Fitting a helical minibinder to an archaeal rhodanese domain

How does a small protein cover an oily patch that is bordered by charges? That is the problem posed by this site on a rhodanese domain-containing protein from Archaea. Leucines, a proline and a phenylalanine offer surface to bury, while nearby glutamates, arginines and lysines need either water or a polar partner.

The target sequence is: MPKSSPTISMDELRKLITTKQKYALIDVREPHELQFGMIPTAKNLPLTELPLALTLSDTEFKARYRFKKPTAKDTLILYCRTGGRSERAALFMRGKGYAARNYKGSIWEWSTIDPSVKRYGPEPRH

The starting minibinder, 66 residues long, is: QHHSSESAASALLEEDEYLLKILQALWIILFFLKKNAKNPEERERLRKAMEIVLDMWIEVNERKEQ

Here is the predicted structure of the unmutated complex.
Amino acid sequence: MPKSSPTISMDELRKLITTKQKYALIDVREPHELQFGMIPTAKNLPLTELPLALTLSDTEFKARYRFKKPTAKDTLILYCRTGGRSERAALFMRGKGYAARNYKGSIWEWSTIDPSVKRYGPEPRH
Amino acid sequence: QHHSSESAASALLEEDEYLLKILQALWIILFFLKKNAKNPEERERLRKAMEIVLDMWIEVNERKEQ
């Protein structure tokens, strides 16, 4: 198993969103999963695109993804359906020098407080 | 003055750099195969293959950090 990345709790993330602190929130799910809702302020960057996306210039990145490419100074938070893909994303981004944290609860947990987000797929283990 | 130790350490770093390039190339191949996949089942198999490559990539990066 890969080394664990630092995490952020649901309450910490909610606080960042409600106080409008500066952060980047990245949803690393595949596009077809977005039909089940996204966490507020999130931008989608699928895990399968992430390594290539980082090779783009700032201009190319913004043109393709429609948001500013995160920098190493940004608070970077990643999530997915249940935390597995976003753990990989956070570890990869930290290897590239980013201050990345995993919202491990992801969509599965967020659905307990946000009716615009729905659970789908198999129940996560443990 | 241990020239052989320094040379061996330099060679190991070069091997990890080369391995990262191979993993990146493999990633690119899988990315385009997945993009052109004919059906959802093939796309999911390719996605899982990409996760395996990413785990290897993370491991090599962690070696370099130590």

All structures and binding effects here are predicted by computation, and none is measured.

At the start, the binder's first helix lays Trp27, Ile28 and Phe31 against the target's Thr48 to Leu52 stretch. Its second helix sets Leu54, Trp57 and Ile58 around target Phe92, while binder Glu51 and Asp55 form salt bridges with target Arg88. Each trial mutates the template, the best design so far, and is judged against it.

What does R47Q/D55E do to the starting design? Result: it is computed to be strongly unfavorable and is discarded. Binder Arg47 lies against target Glu30, near the like-charged target Arg85, and binder Asp55 pairs with target Arg88. Easing a repulsion and lengthening an acid sound harmless, but the variant has no reliable modelled placement, leaving the cause unclear.

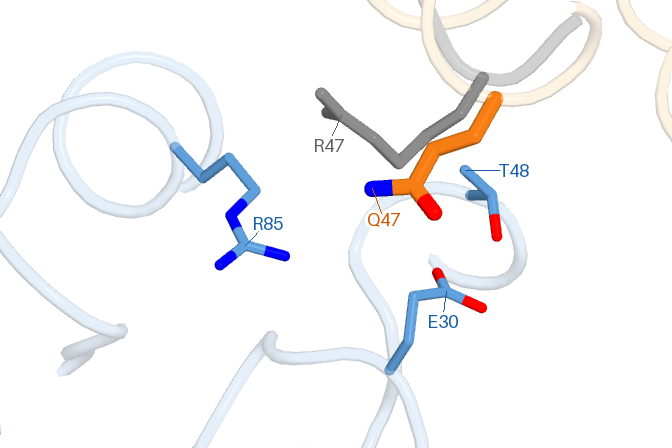
R47Q beside target Glu30, Thr48 and Arg85, with the old side chain gray, the new one orange and target residues blue. Here and below, any dashes link polar atoms that lie close in one sampled model; some don't hold up in repeat predictions, and the text doesn't count them.

How does F31M/L54V fare? Result: this pair is computed to be strongly unfavorable too. In the template, Phe31 covers target Glu49 and Leu52, and Leu54 meets target Leu47 and Phe92. The variant cannot be positioned with confidence; smaller side chains may leave these surfaces poorly filled.

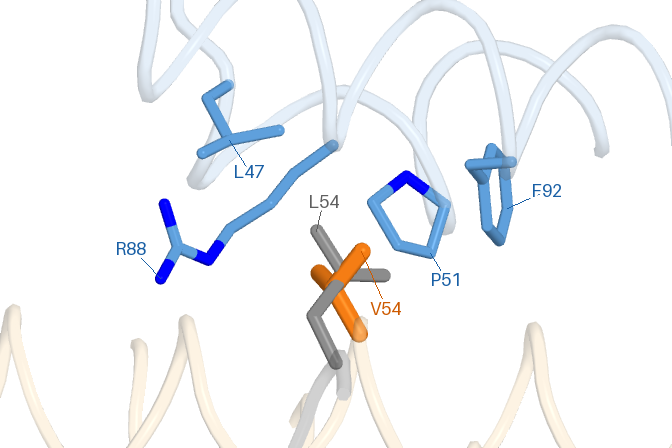
L54V among target Leu47, Pro51, Arg88 and Phe92.

What if two acids become amides, in D55Q/E62Q? Result: the change is computed to be favorable and becomes the template. Binder Gln55 gives up the salt bridge and only grazes target Arg88. Binder Gln62 keeps its contact with target Lys3, adds a hydrogen bond to that backbone and reaches target Pro2. Binder Trp57 also trades target Pro51 for Gly95 and Lys96. Together, these gains may outweigh the lost charge pair.

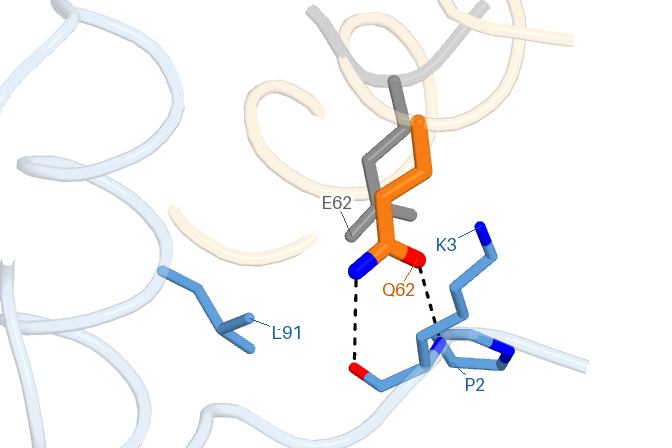
E62Q near target Pro2, Lys3 and Leu91.

What comes of Q24L/F32Q? Result: it is computed to be unfavorable, so the template stands. Binder Gln24 hydrogen-bonds to target Lys96 and the Pro51 backbone, which a leucine side chain cannot do. Binder Phe32 rests on target Leu52, whereas Gln32 finds no lasting partner. Either loss could matter.

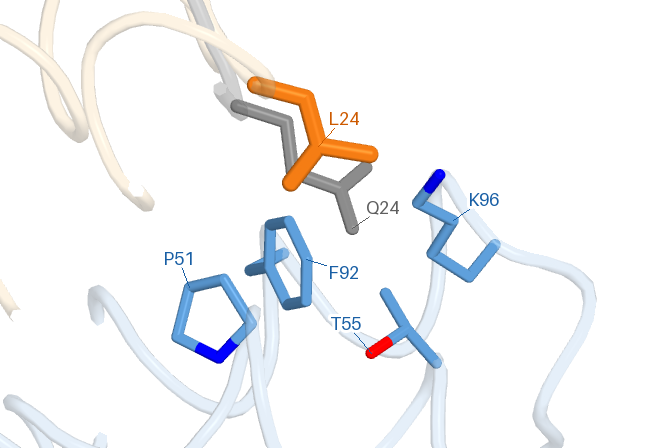
Q24L with target Pro51, Phe92 and Lys96.

And F31V/Q55N? Result: the pair is computed to be strongly unfavorable and is dropped. Binder Phe31 spans target Thr48, Glu49 and Leu52, while binder Gln55 just brushes target Arg88. Both side chains shorten, but no dependable complex emerges to separate their effects.

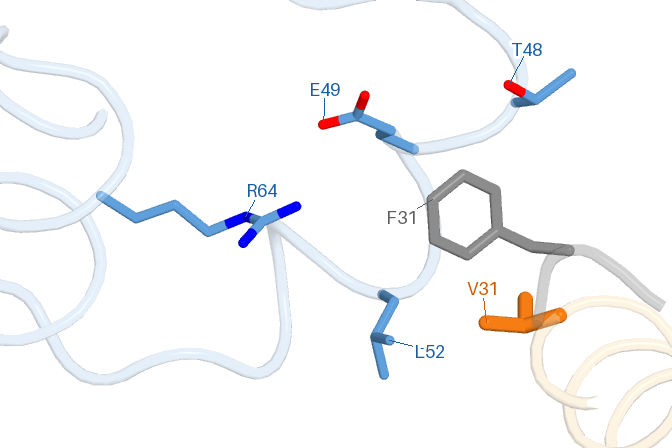
F31V facing target Thr48, Glu49 and Leu52.

How does the interface take I28A/F31L? Result: this combination is computed to be unfavorable and is left behind. Binder Ile28 covers target Pro51 and Leu52, but alanine scarcely reaches Leu52. Binder Leu31 retains target Thr48 and Glu49 while losing Leu52. Uncovering that leucine from both sides plausibly explains the cost.

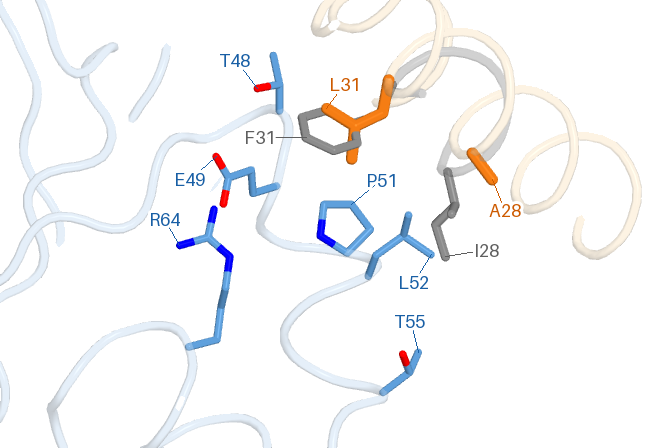
I28A/F31L around target Thr48, Glu49, Pro51 and Leu52.

What does E51Q do alone? Result: it is computed to be strongly unfavorable, and the glutamate stays. In this template, Glu51 only skims target Arg88, and Gln51 has no persistent contact. So small a difference hardly explains the outcome, though the acid's longer-range attraction to the target's arginines might.

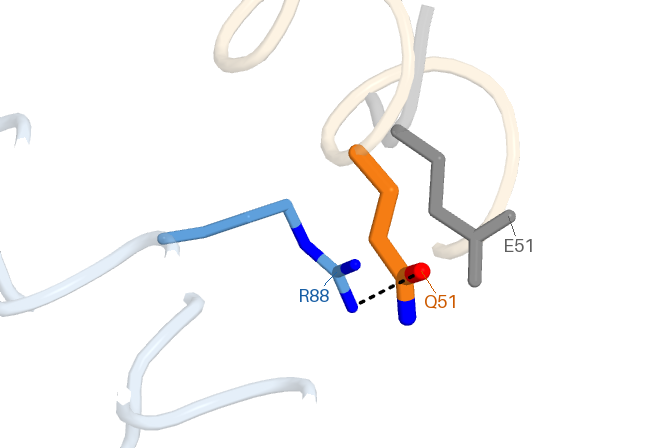
E51Q beside target Arg88.

What about Q24F/F31A? Result: the effect is computed to be neutral, leaving the template unchanged. Binder Phe24 touches target Pro51 without glutamine's hydrogen bonds, and binder Ala31 loses the old ring's contacts. Binder Trp27 picks up target Leu52, which may compensate.

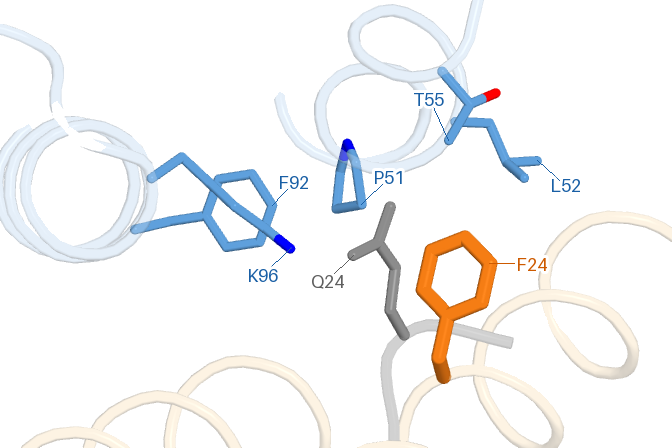
Q24F near target Pro51, Leu52, Phe92 and Lys96.

How does R43Y compare? Result: it is also computed to be neutral and is not kept. Binder Arg43 has no regular partner, whereas tyrosine leans on target Glu30 and hydrogen-bonds to it. Added contacts need not improve predicted binding, perhaps because water already serves that glutamate well.

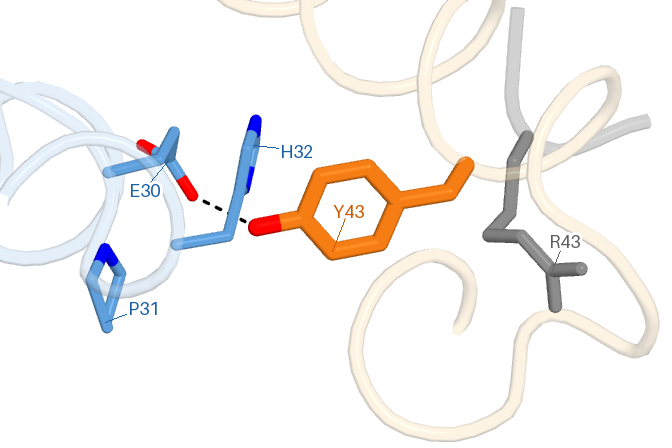
R43Y by target Glu30, Pro31 and His32.

What happens with I58A? Result: the mutation is computed to be strongly unfavorable, so isoleucine remains. Binder Ile58 nestles against target Arg88 and Leu91, and the alanine variant finds no convincing placement. A lone methyl group probably leaves too much of that surface uncovered.

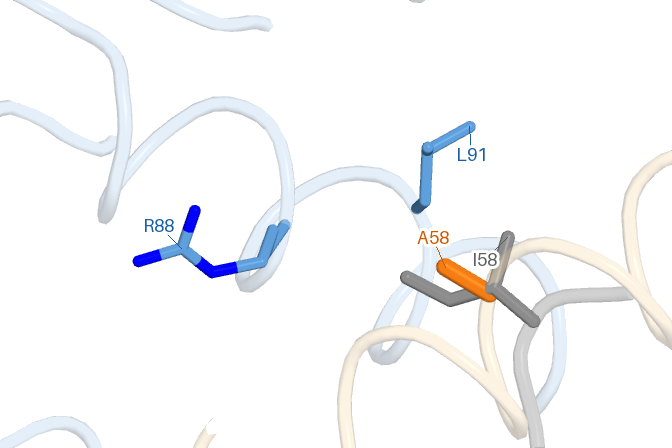
I58A opposite target Arg88 and Leu91.

Where does F31L/N61H lead? Result: it is computed to be neutral, and neither mutation carries forward. Binder Leu31 keeps target Thr48 but loses Glu49 and Leu52. Binder His61 meets target Gly95 and hydrogen-bonds to its backbone, which asparagine hardly reached. Gain and loss may cancel.

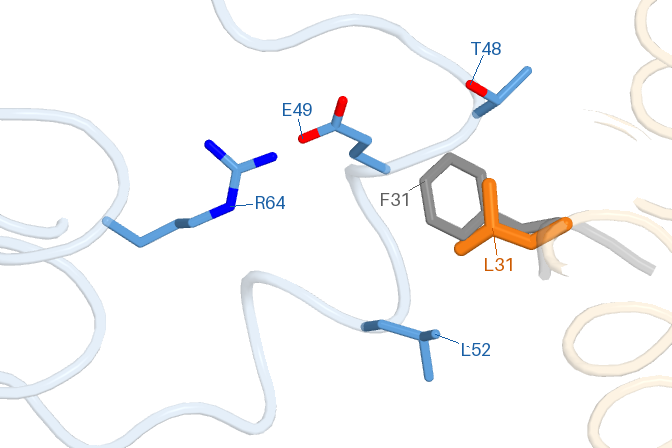
F31L with target Thr48, Glu49 and Leu52.

What is the effect of L54F? Result: it is computed to be strongly unfavorable and is rejected. Binder Leu54 fits among target Leu47, Arg88 and Phe92, and with phenylalanine the modelled complex becomes unreliable. The ring is probably too bulky. The earlier valine result also fits a size preference, although that trial carried another mutation.

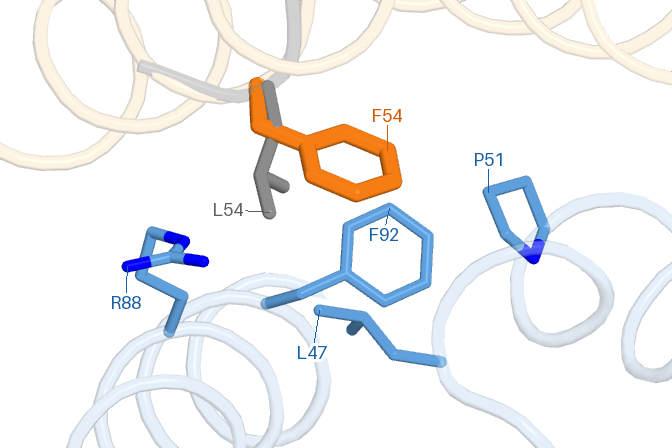
L54F, laid onto the earlier design's pose, among target Leu47, Pro51, Arg88 and Phe92.

What does M50F/R63I bring? Result: the pair is computed to be favorable and forms the new template. Binder Met50 touches target Thr48, while Phe50 also reaches target Leu47 and Pro51. Binder Trp27 meanwhile stops packing against target Leu47 and Thr48. Binder position 63 makes no stable contact either way, so the new ring is the likelier cause, though it is not tested alone.

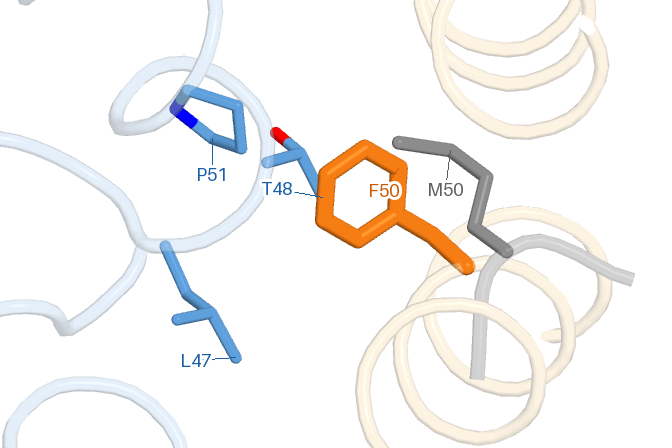
M50F against target Leu47, Thr48 and Pro51.

How about Q24F/K35L? Result: this is computed to be strongly unfavorable and is set aside. Binder Gln24 now only grazes target Lys96, and binder Lys35 has no steady partner, yet the variant cannot be reliably placed. The contacts offer no explanation. Q24F was tolerated earlier, so K35L or the changed surroundings may be responsible.

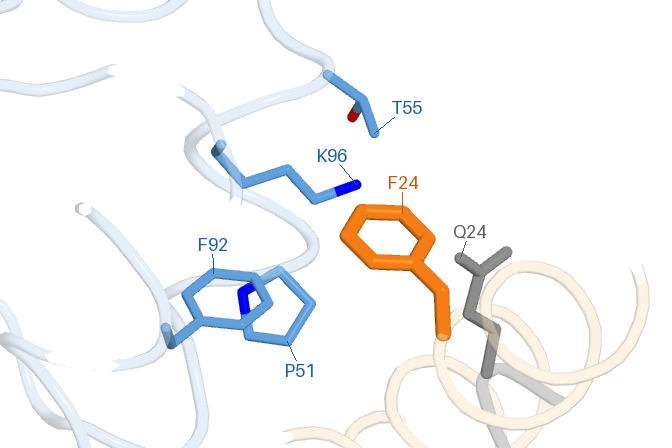
Q24F beside target Pro51, Thr55, Phe92 and Lys96.

What follows from F50I/N61Q? Result: the change is computed to be favorable, and both mutations join the template. Binder Ile50 keeps only target Thr48 from the ring's contacts, while the longer Gln61 settles onto target Gly95. Binder Trp27 regains target Leu47, and binder Gln24 meets target Phe92 and hydrogen-bonds to Lys96. The benefit may lie in this wider adjustment.

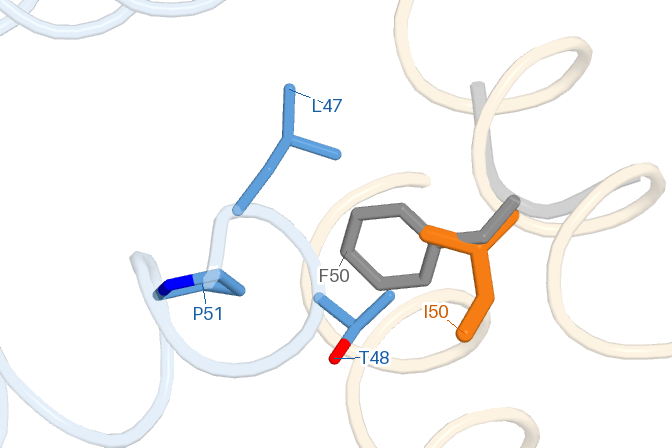
F50I near target Leu47, Thr48 and Pro51.

How does E51F/Q62R perform? Result: it is computed to be unfavorable and goes no further. Binder Phe51 lies along target Leu47, Arg85 and Arg88, but sacrifices the salt bridge that glutamate makes to Arg88 in this template. Binder Arg62 loses target Pro2 and the Lys3 backbone hydrogen bond. Extra packing apparently cannot replace these polar interactions.

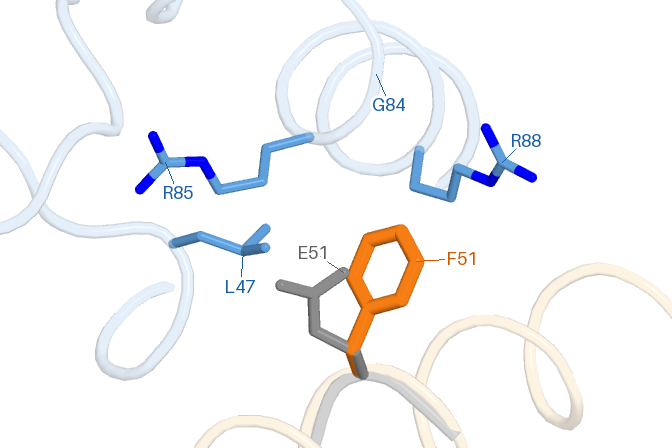
E51F among target Leu47, Arg85 and Arg88.

And I50F/E65Y? Result: the pair is computed to be strongly unfavorable, so the template holds. Binder Ile50 contacts target Thr48 and binder Glu65 brushes target Lys3, but the variant yields no trustworthy arrangement. Since an earlier template accommodated Phe50, suspicion falls on E65Y or the combination.

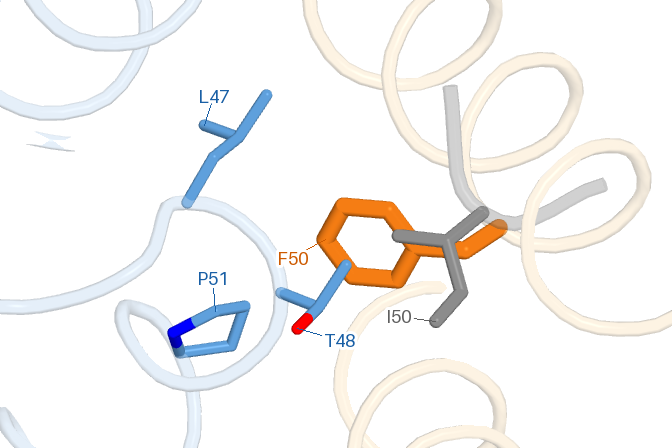
I50F by target Leu47, Thr48 and Pro51.

What does W27M do? Result: it is computed to be favorable and enters the template. Binder Trp27 touches target Leu47, Leu50, Pro51 and Phe92 and hydrogen-bonds to the Thr48 backbone, while methionine retains only Pro51. Binder Gln24 trades target Phe92 for a hydrogen bond to the Pro51 backbone, and binder Glu51 reaches target Leu47. A slimmer, flexible side chain may let the helices seat more comfortably.

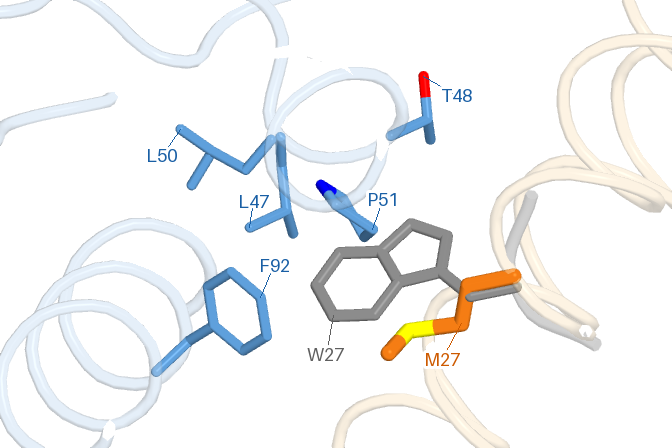
W27M with target Leu47, Thr48, Leu50, Pro51 and Phe92.

What results from F31A/I50F? Result: it is computed to be neutral and is not adopted. Binder Ala31 keeps target Thr48 but loses Glu49 and Leu52, and binder Phe32 also leaves Leu52. Binder Phe50 extends from target Thr48 to Leu47 and Pro51, possibly balancing those losses.

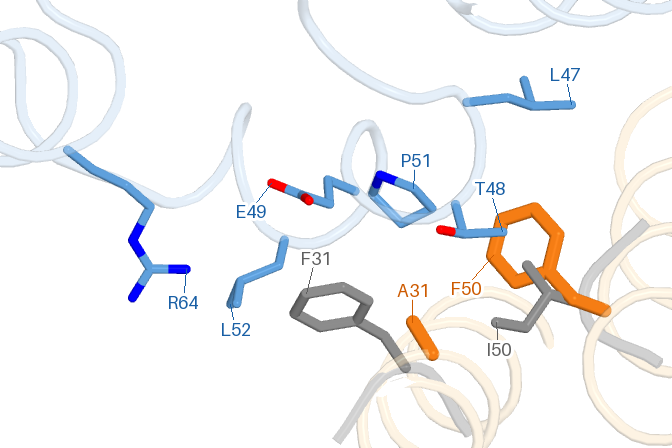
F31A/I50F around target Leu47, Thr48, Glu49, Pro51 and Leu52.

The best design overall carries W27M/M50I/D55Q/N61Q/E62Q/R63I. It is computed to be far more favorable than the start, with a confidently predicted interface.

Its sequence is: QHHSSESAASALLEEDEYLLKILQALMIILFFLKKNAKNPEERERLRKAIEIVLQMWIEVQQIKEQ

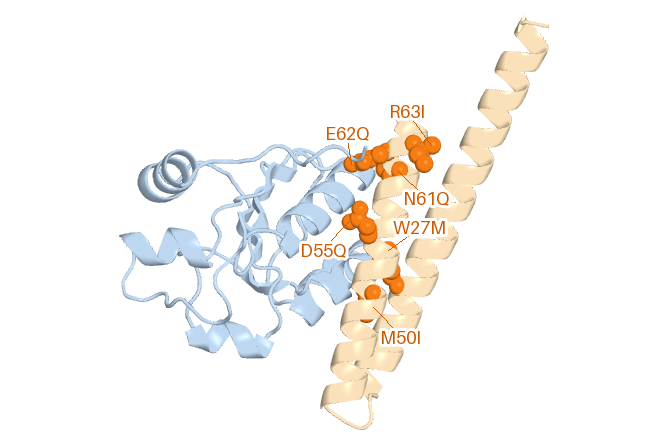
The final complex, with the target pale blue, the binder pale orange and side chains that differ from the start as orange spheres.

What does this target want from a binder? The predictions favor a closely fitted hydrophobic center, with binder Leu54 against target Leu47 and Phe92, and binder Ile58 against target Arg88 and Leu91. Binder Trp57, never mutated here, extends the cover to target Gly95 and Lys96. On the first helix, methionine is preferred to tryptophan at 27, while Ile28, Phe31 and Phe32 shelter target Leu52. Binder positions 31 and 50 accept several sizes, depending on the accompanying mutations.

Around the rim, the predictions favor an acid at binder position 51, facing target Arg88. Glutamines at 24 and 62 supply hydrogen bonds to the target backbone, and those at 55 and 61 are also retained, though all are tested only in pairs. The changes to avoid are enlarging binder Leu54 to a ring, trimming Ile58 to alanine, neutralizing Glu51 and, more tentatively, shrinking Ile28 and Phe31 together.